# Side-chain edits in a minibinder against a DUF448 protein

The target is a DUF448 domain-containing protein from Actinomycetota.

Target sequence: MTTSDTRTAVPERTCIGCRRHRPQSEMIRCALSAHVATVSRTAAGRGAWLCSYECFRTAERKKAFERAWKASISAAIVRDLDEKVRFAFEGVIINMEQFSSTKG

Starting binder: SSPYRQFMIREYRRKIEILKSYIRILKRIAKTASKRTRMDIYDMIEDQEDAIDYLRALIRQLQQ

Co-folded model of the target and the binder:
Amino acid sequence: MTTSDTRTAVPERTCIGCRRHRPQSEMIRCALSAHVATVSRTAAGRGAWLCSYECFRTAERKKAFERAWKASISAAIVRDLDEKVRFAFEGVIINMEQFSSTKG
Amino acid sequence: SSPYRQFMIREYRRKIEILKSYIRILKRIAKTASKRTRMDIYDMIEDQEDAIDYLRALIRQLQQ
């Protein structure tokens, strides 16, 4: 008797800051769309994945976004993205303080 | 359901069509790409397919 496999492996991504492999549910996705960088799970284009704000700082210092997106990015774009990334991880930090297994 | 829920479902479906269109472009480019470039393109396609799956899950939640 063949049963349907209802368990799905969570896709893993490599953080562009620390280069660790982690489930994408524990990370944020940054994408460059035409002229705007954004935090989005659904924006078209290359995803650059981060597991923490510290990894954002590391990625910025190392030019990892330019490598991941194969594009030059301006200081204005980086500043706008910095604020969005901070906000995204601020929400994650609040949820993780409960030590929920769903947050890991 | 509310007009807001119907609007959001419509917007998510529109995003799905944009991503599908992008995948078609990527597949076209892959046909004439080198082997290494083709592998990179298929990684991008998988990323877009994961985004589509996420949008479909959001639509399901709104329809319940």

All structures and changes in binding reported here are computed predictions rather than measurements.

## Contacts with target R46 and T42

The first design, M44L, replaces a methionine on binder helix 2 that lies against target R46. Predicted binding is much stronger, and this becomes the baseline. L44 keeps the same partner, so the less flexible leucine may simply fit the arginine's aliphatic stem at a lower entropic cost.

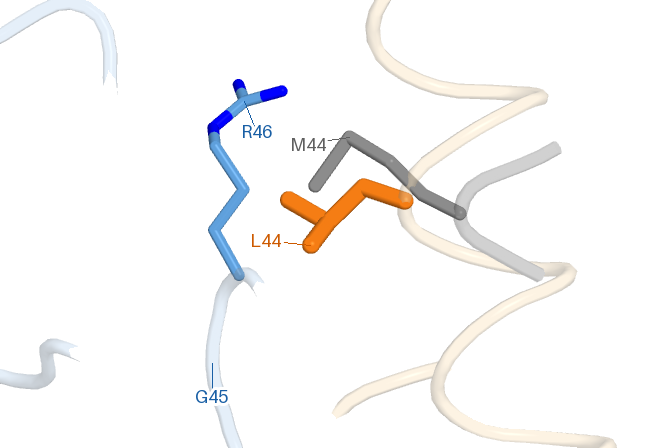
M44L beside target G45 and R46, with the old side chain gray, the new one orange and target residues blue. These views use one predicted model apiece and draw its polar contacts as dashes; the text follows the consensus of the predictions, so the two can differ.

K15Q/L44E/A51G alters that leucine and two residues facing target T42: K15 on helix 1 grazes it, and A51 on helix 2 rests against it. The design underperforms in silico. Q15 hydrogen-bonds to the T42 backbone, G51 only brushes target R41 and T42, and E44 lies against R46 and hydrogen-bonds to its backbone. Binder D50 gains contact with target P11 but loses its bonds to target Q24 and R41, while binder D40 loses its salt bridge to R46. The added acid may be competing with D40.

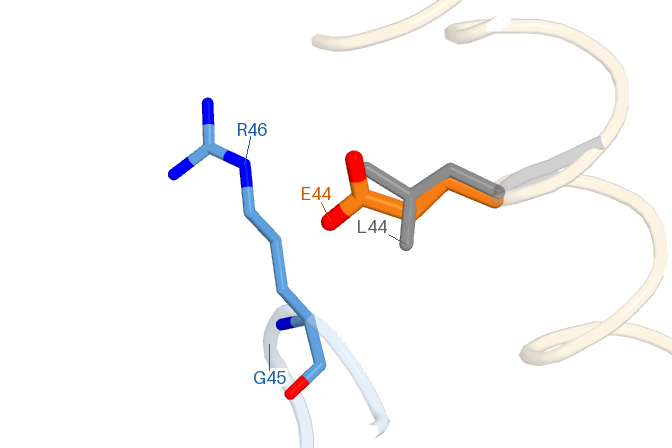
L44E near target G45 and R46, with the old binder superimposed on the new pose.

L55V shortens a helix 2 residue that also rests on target T42. It is predicted to bind worse. V55 still reaches T42, and binder K15 now packs there too, so the contacts do not explain the loss. Valine's lower helix propensity may contribute.

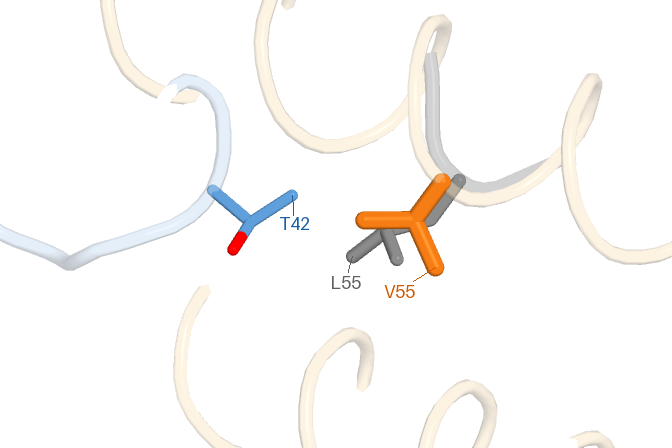
L55V beside target T42.

K15Q/T37D/A51G revisits the two residues near target T42 and changes T37, a helix 2 residue with no steady target contact. The design outperforms the baseline in silico and replaces it. Q15 again bonds to the T42 backbone, G51 makes only glancing contact, and D37 stays off the target. No edit can be credited alone, but the contrast with K15Q/L44E/A51G suggests that L44E was the liability there.

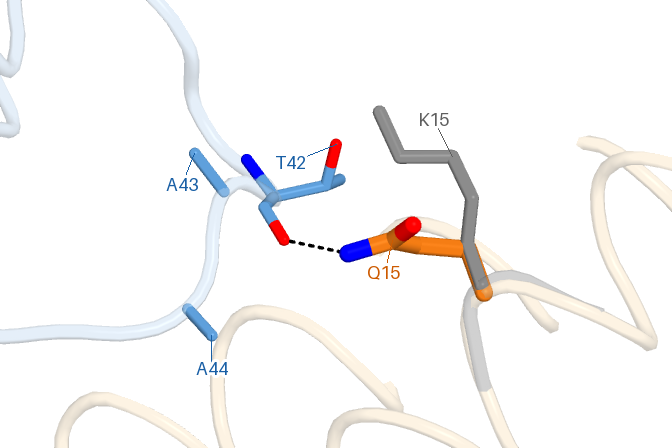
K15Q near target T42, A43 and A44, with the old binder superimposed on the new pose.

## The site around target R29

I25R/D47E changes I25, on helix 1 and without steady target contact, and D47, on helix 2, which forms salt bridges with target R13 and R29 and a hydrogen bond to the target G47 backbone. The pair is expected to enhance affinity and is carried forward. E47 gives up R13, keeps R29 and G47, and adds a hydrogen bond to target W49. Its longer reach is a plausible cause, although R25, still off the interface, may contribute.

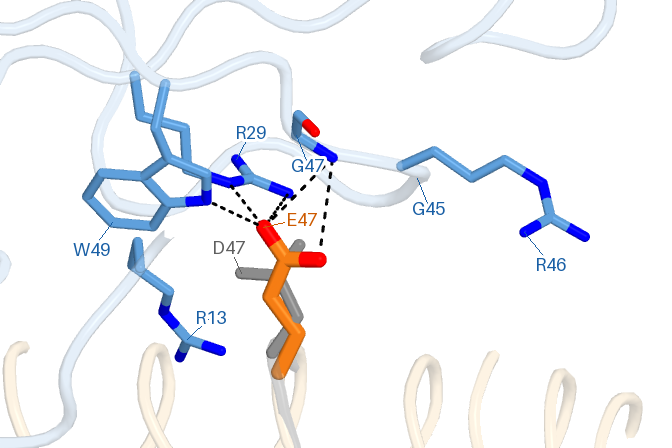
D47E among target R13, R29, G47 and W49.

L19T/E47V replaces that glutamate along with L19, a helix 1 residue lying against target A44. By the model, the design is far less likely to bind, and no reliable pose emerges. Valine cannot make the polar bonds of E47, and threonine offers less nonpolar surface than leucine. Either could be responsible.

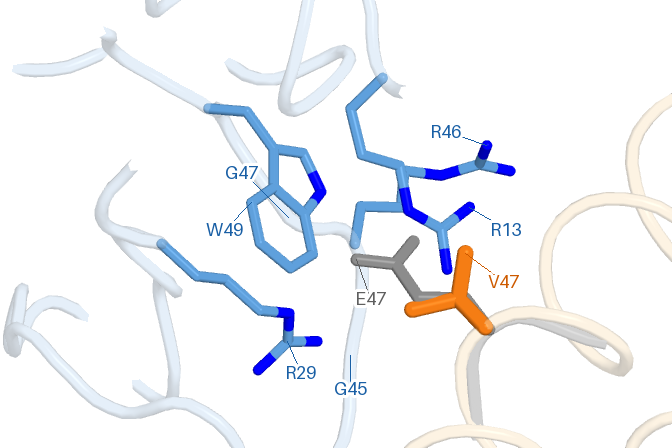
E47V near target R29, G47 and W49, with the variant superimposed on the earlier design's pose.

L19V/D40Y/E47L edits the same two positions plus D40, which pairs with target R46 and K70. Predicted binding is much weaker, again without a dependable placement. Removing two acids that face basic residues probably costs much of the charge complementarity, though the smaller V19 may also matter.

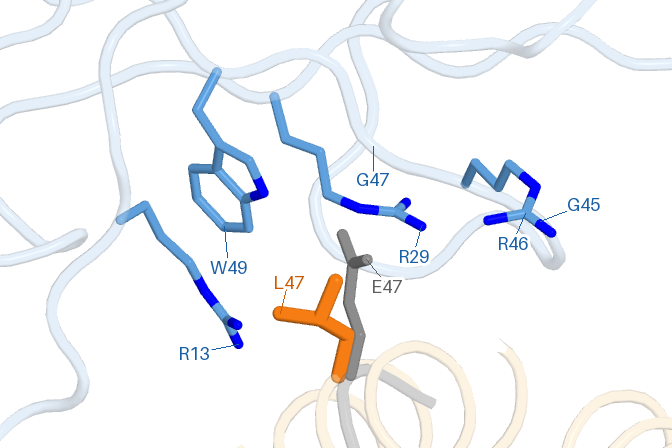
E47L near target R29, G47 and W49, with the variant superimposed on the earlier design's pose.

Q15M/E47Q changes the binder residue bonded to the target T42 backbone and the one bonded to target R29, G47 and W49. It underperforms by a wide margin in silico. The pose shifts: M15 hardly reaches T42, Q47 keeps only the G47 bond, and binder D50 loses target Q24 and R41. Since glutamine is close to glutamate in size, charge appears to matter at position 47, though Q15M shares the suspicion.

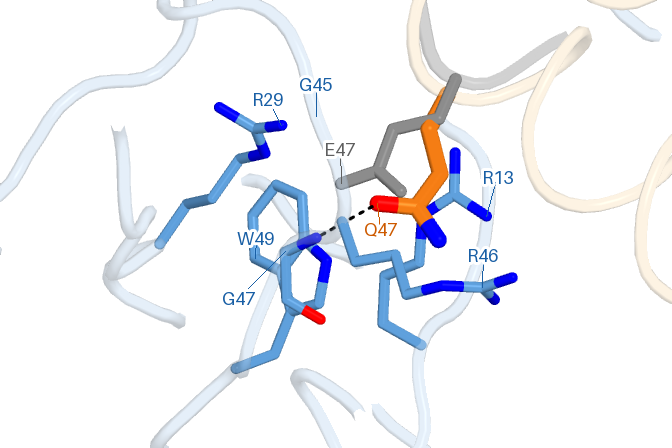
E47Q near target R29, G47 and W49.

## The target loop from R41 to G47 and its surroundings

Y22Q replaces a helix 1 tyrosine that covers target A44 and G45. The edit is expected to reduce affinity sharply. Q22 retains A44 but loses G45. Those small residues leave the loop backbone exposed, and a broad ring probably covers it better than a narrow polar chain.

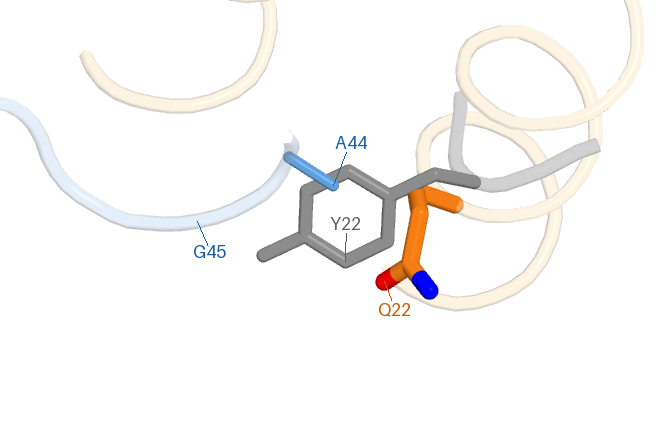
Y22Q beside target A44 and G45.

R14D/L44Q/E47D involves R14, on helix 1 with no steady target contact, L44, against target R46, and E47, at target R29, G47 and W49. It is predicted to bind worse. D14 remains off the target, Q44 still lies on R46, and D47 regains target R13 at the expense of W49. Both interface edits may cost something, through a shorter acid and a more polar neighbor for the R46 stem.

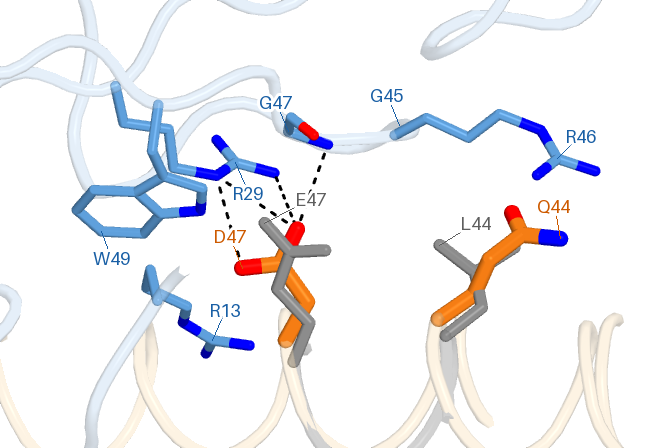
E47D and L44Q near target R13, R29, R46 and W49.

D40E/E47D lengthens the binder acid paired with target R46 and K70 and shortens the one at target R29. Predicted binding is weaker. E40 holds only K70, D47 keeps R29 and G47 but not W49, and binder D50 loses target Q24 and R41. Net charge is unchanged, which suggests that the placement of each carboxylate matters.

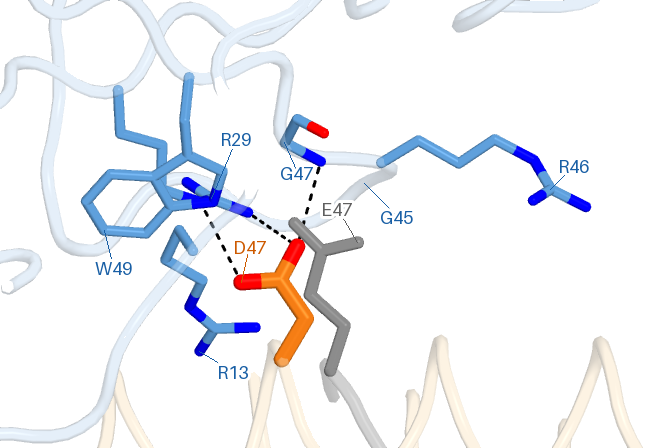
E47D near target R29, G47 and W49.

Y22R/Y54F changes two binder tyrosines: Y22 over target A44 and G45, and Y54, on helix 2, against target R41 and T42. The model rates binding as far less likely. R22 loses G45 and binder Q15 loses its T42 bond, while F54 keeps both partners and binder E47 gains packing against target R29. The resemblance to Y22Q points to the missing ring at position 22, although Y54F is not tested alone.

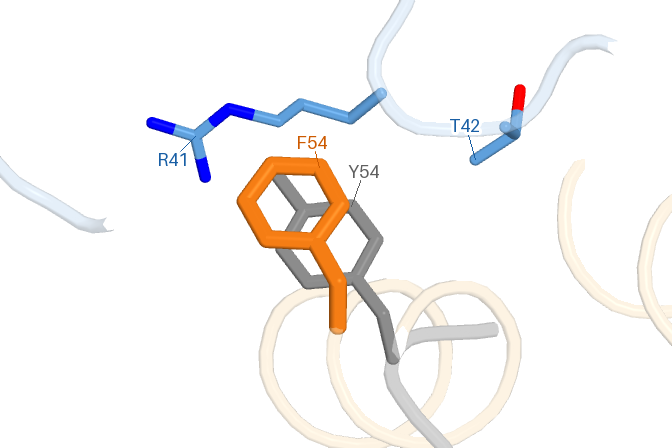
Y54F beside target R41 and T42.

M39L edits a helix 2 residue that has no lasting contact with the target. Predicted binding is essentially unchanged, and the baseline keeps M39. L39 is also away from the interface, which probably explains why this conservative swap matters so little.

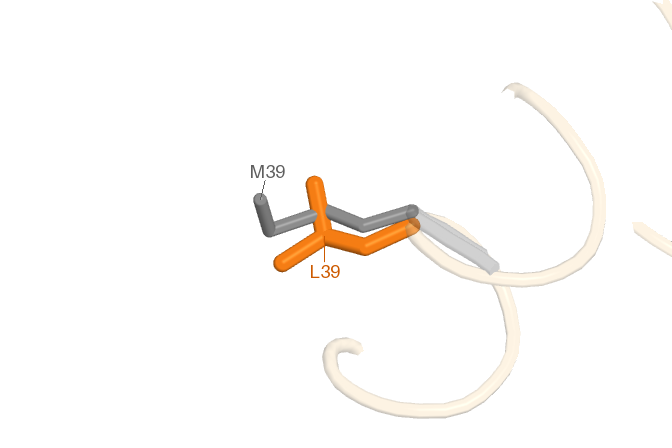
M39L, with no target residue close enough to be drawn.

## The target-facing side of helix 2

L19A/E47D/D50E alters L19 at target A44, E47 at target R29, G47 and W49, and D50, which bridges to target R13 and R41 and hydrogen-bonds to target Q24. It is predicted to bind much worse and cannot be placed with confidence. The other designs that restore D47 lose less, so reduced packing at position 19 or an overlong acid at position 50 likely adds to the loss.

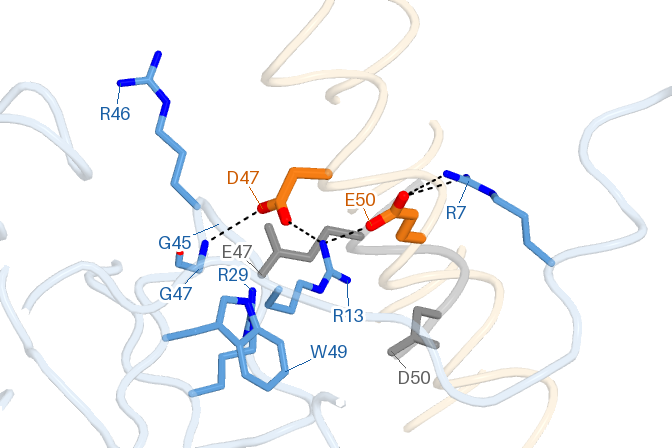
E47D and D50E near target R7, R13, R29 and W49.

E47M/L55M puts methionine in place of the glutamate at target R29 and the leucine on target T42. The design underperforms heavily in silico, leaving no trustworthy pose. Methionine has the reach of glutamate without its charge, which seems the likelier problem, though the edits are not separated.

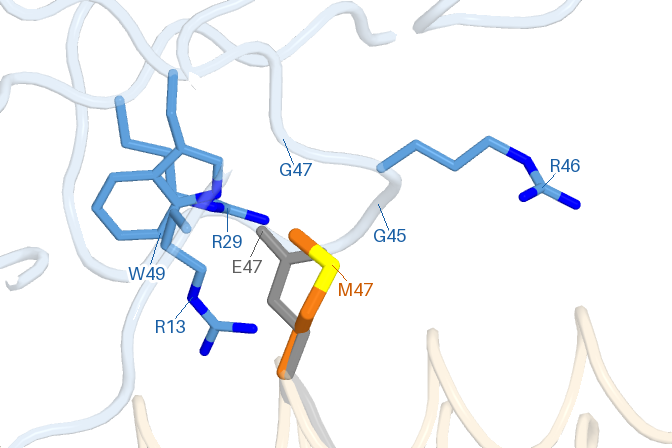
E47M near target R29, G47 and W49, with the variant superimposed on the earlier design's pose.

Q15S/Y54D shrinks Q15, bonded to the target T42 backbone, and Y54, which lies against target R41 and T42. A large drop in affinity is expected. S15 makes no steady contact, D54 only skims target Q24, R41 and T42, and binder D50 loses its bonds to Q24 and R41. Both new side chains appear too short, and D54 forms no salt bridge despite the nearby arginine.

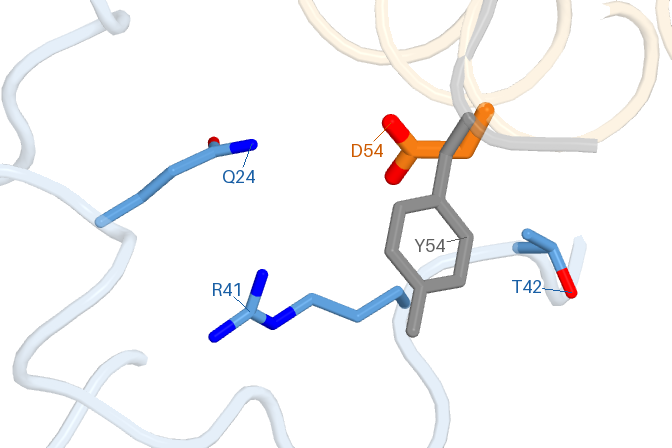
Y54D near target Q24, R41 and T42.

E47K reverses the charge of the binder residue bonded to target R29, G47 and W49. Predicted binding is far weaker, and no convincing pose is found. Lysine is presumably repelled by target R13 and R29, and it cannot accept the hydrogen bonds that glutamate does.

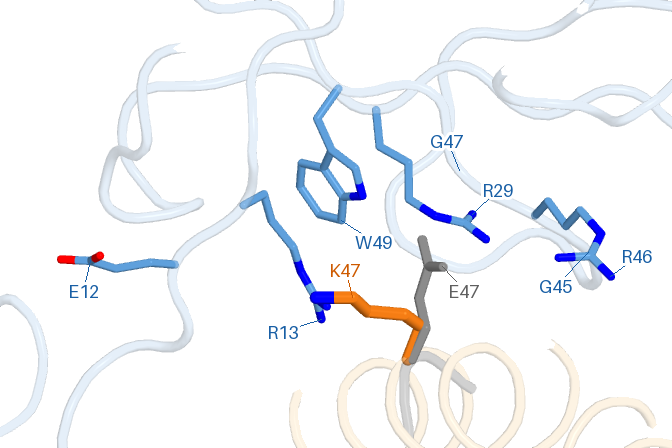
E47K near target E12, R13, R29 and W49, with the variant superimposed on the earlier design's pose.

## The complete interface

The best design overall carries K15Q/I25R/T37D/M44L/D47E/A51G. It is predicted to bind much better than the starting binder, with a confidently modelled interface.

Final binder: SSPYRQFMIREYRRQIEILKSYIRRLKRIAKTASKRDRMDIYDLIEEQEDGIDYLRALIRQLQQ

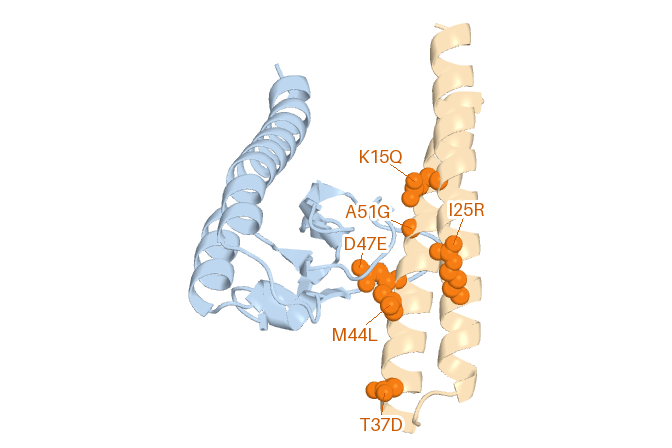
The final complex, with the target pale blue, the binder pale orange and side chains that differ from the start as orange spheres.

The predictions favor a binder that meets this target's basic residues with well-placed acids: E47 for target R29, G47 and W49, D40 for target R46 and K70, and D50 for target R13, R41 and Q24. Every design with a neutral or positive residue at position 47 fares far worse in the model, although only lysine is tested alone.

Along the target loop, the model favors leucine at position 44 against R46, tyrosine at 22 over A44 and G45, and leucine at 55 against T42. L19 on target A44 and Y54 on target R41 and T42 add packing, and Q15 bonds to the T42 backbone, but their support comes from combined edits. Binder Q48 bonds to the target G45 backbone and is never varied. The predictions argue against losing the charge at 47 or the ring at 22, placing a polar residue at 44, shrinking the side chains that cover the loop, and treating aspartate and glutamate as interchangeable.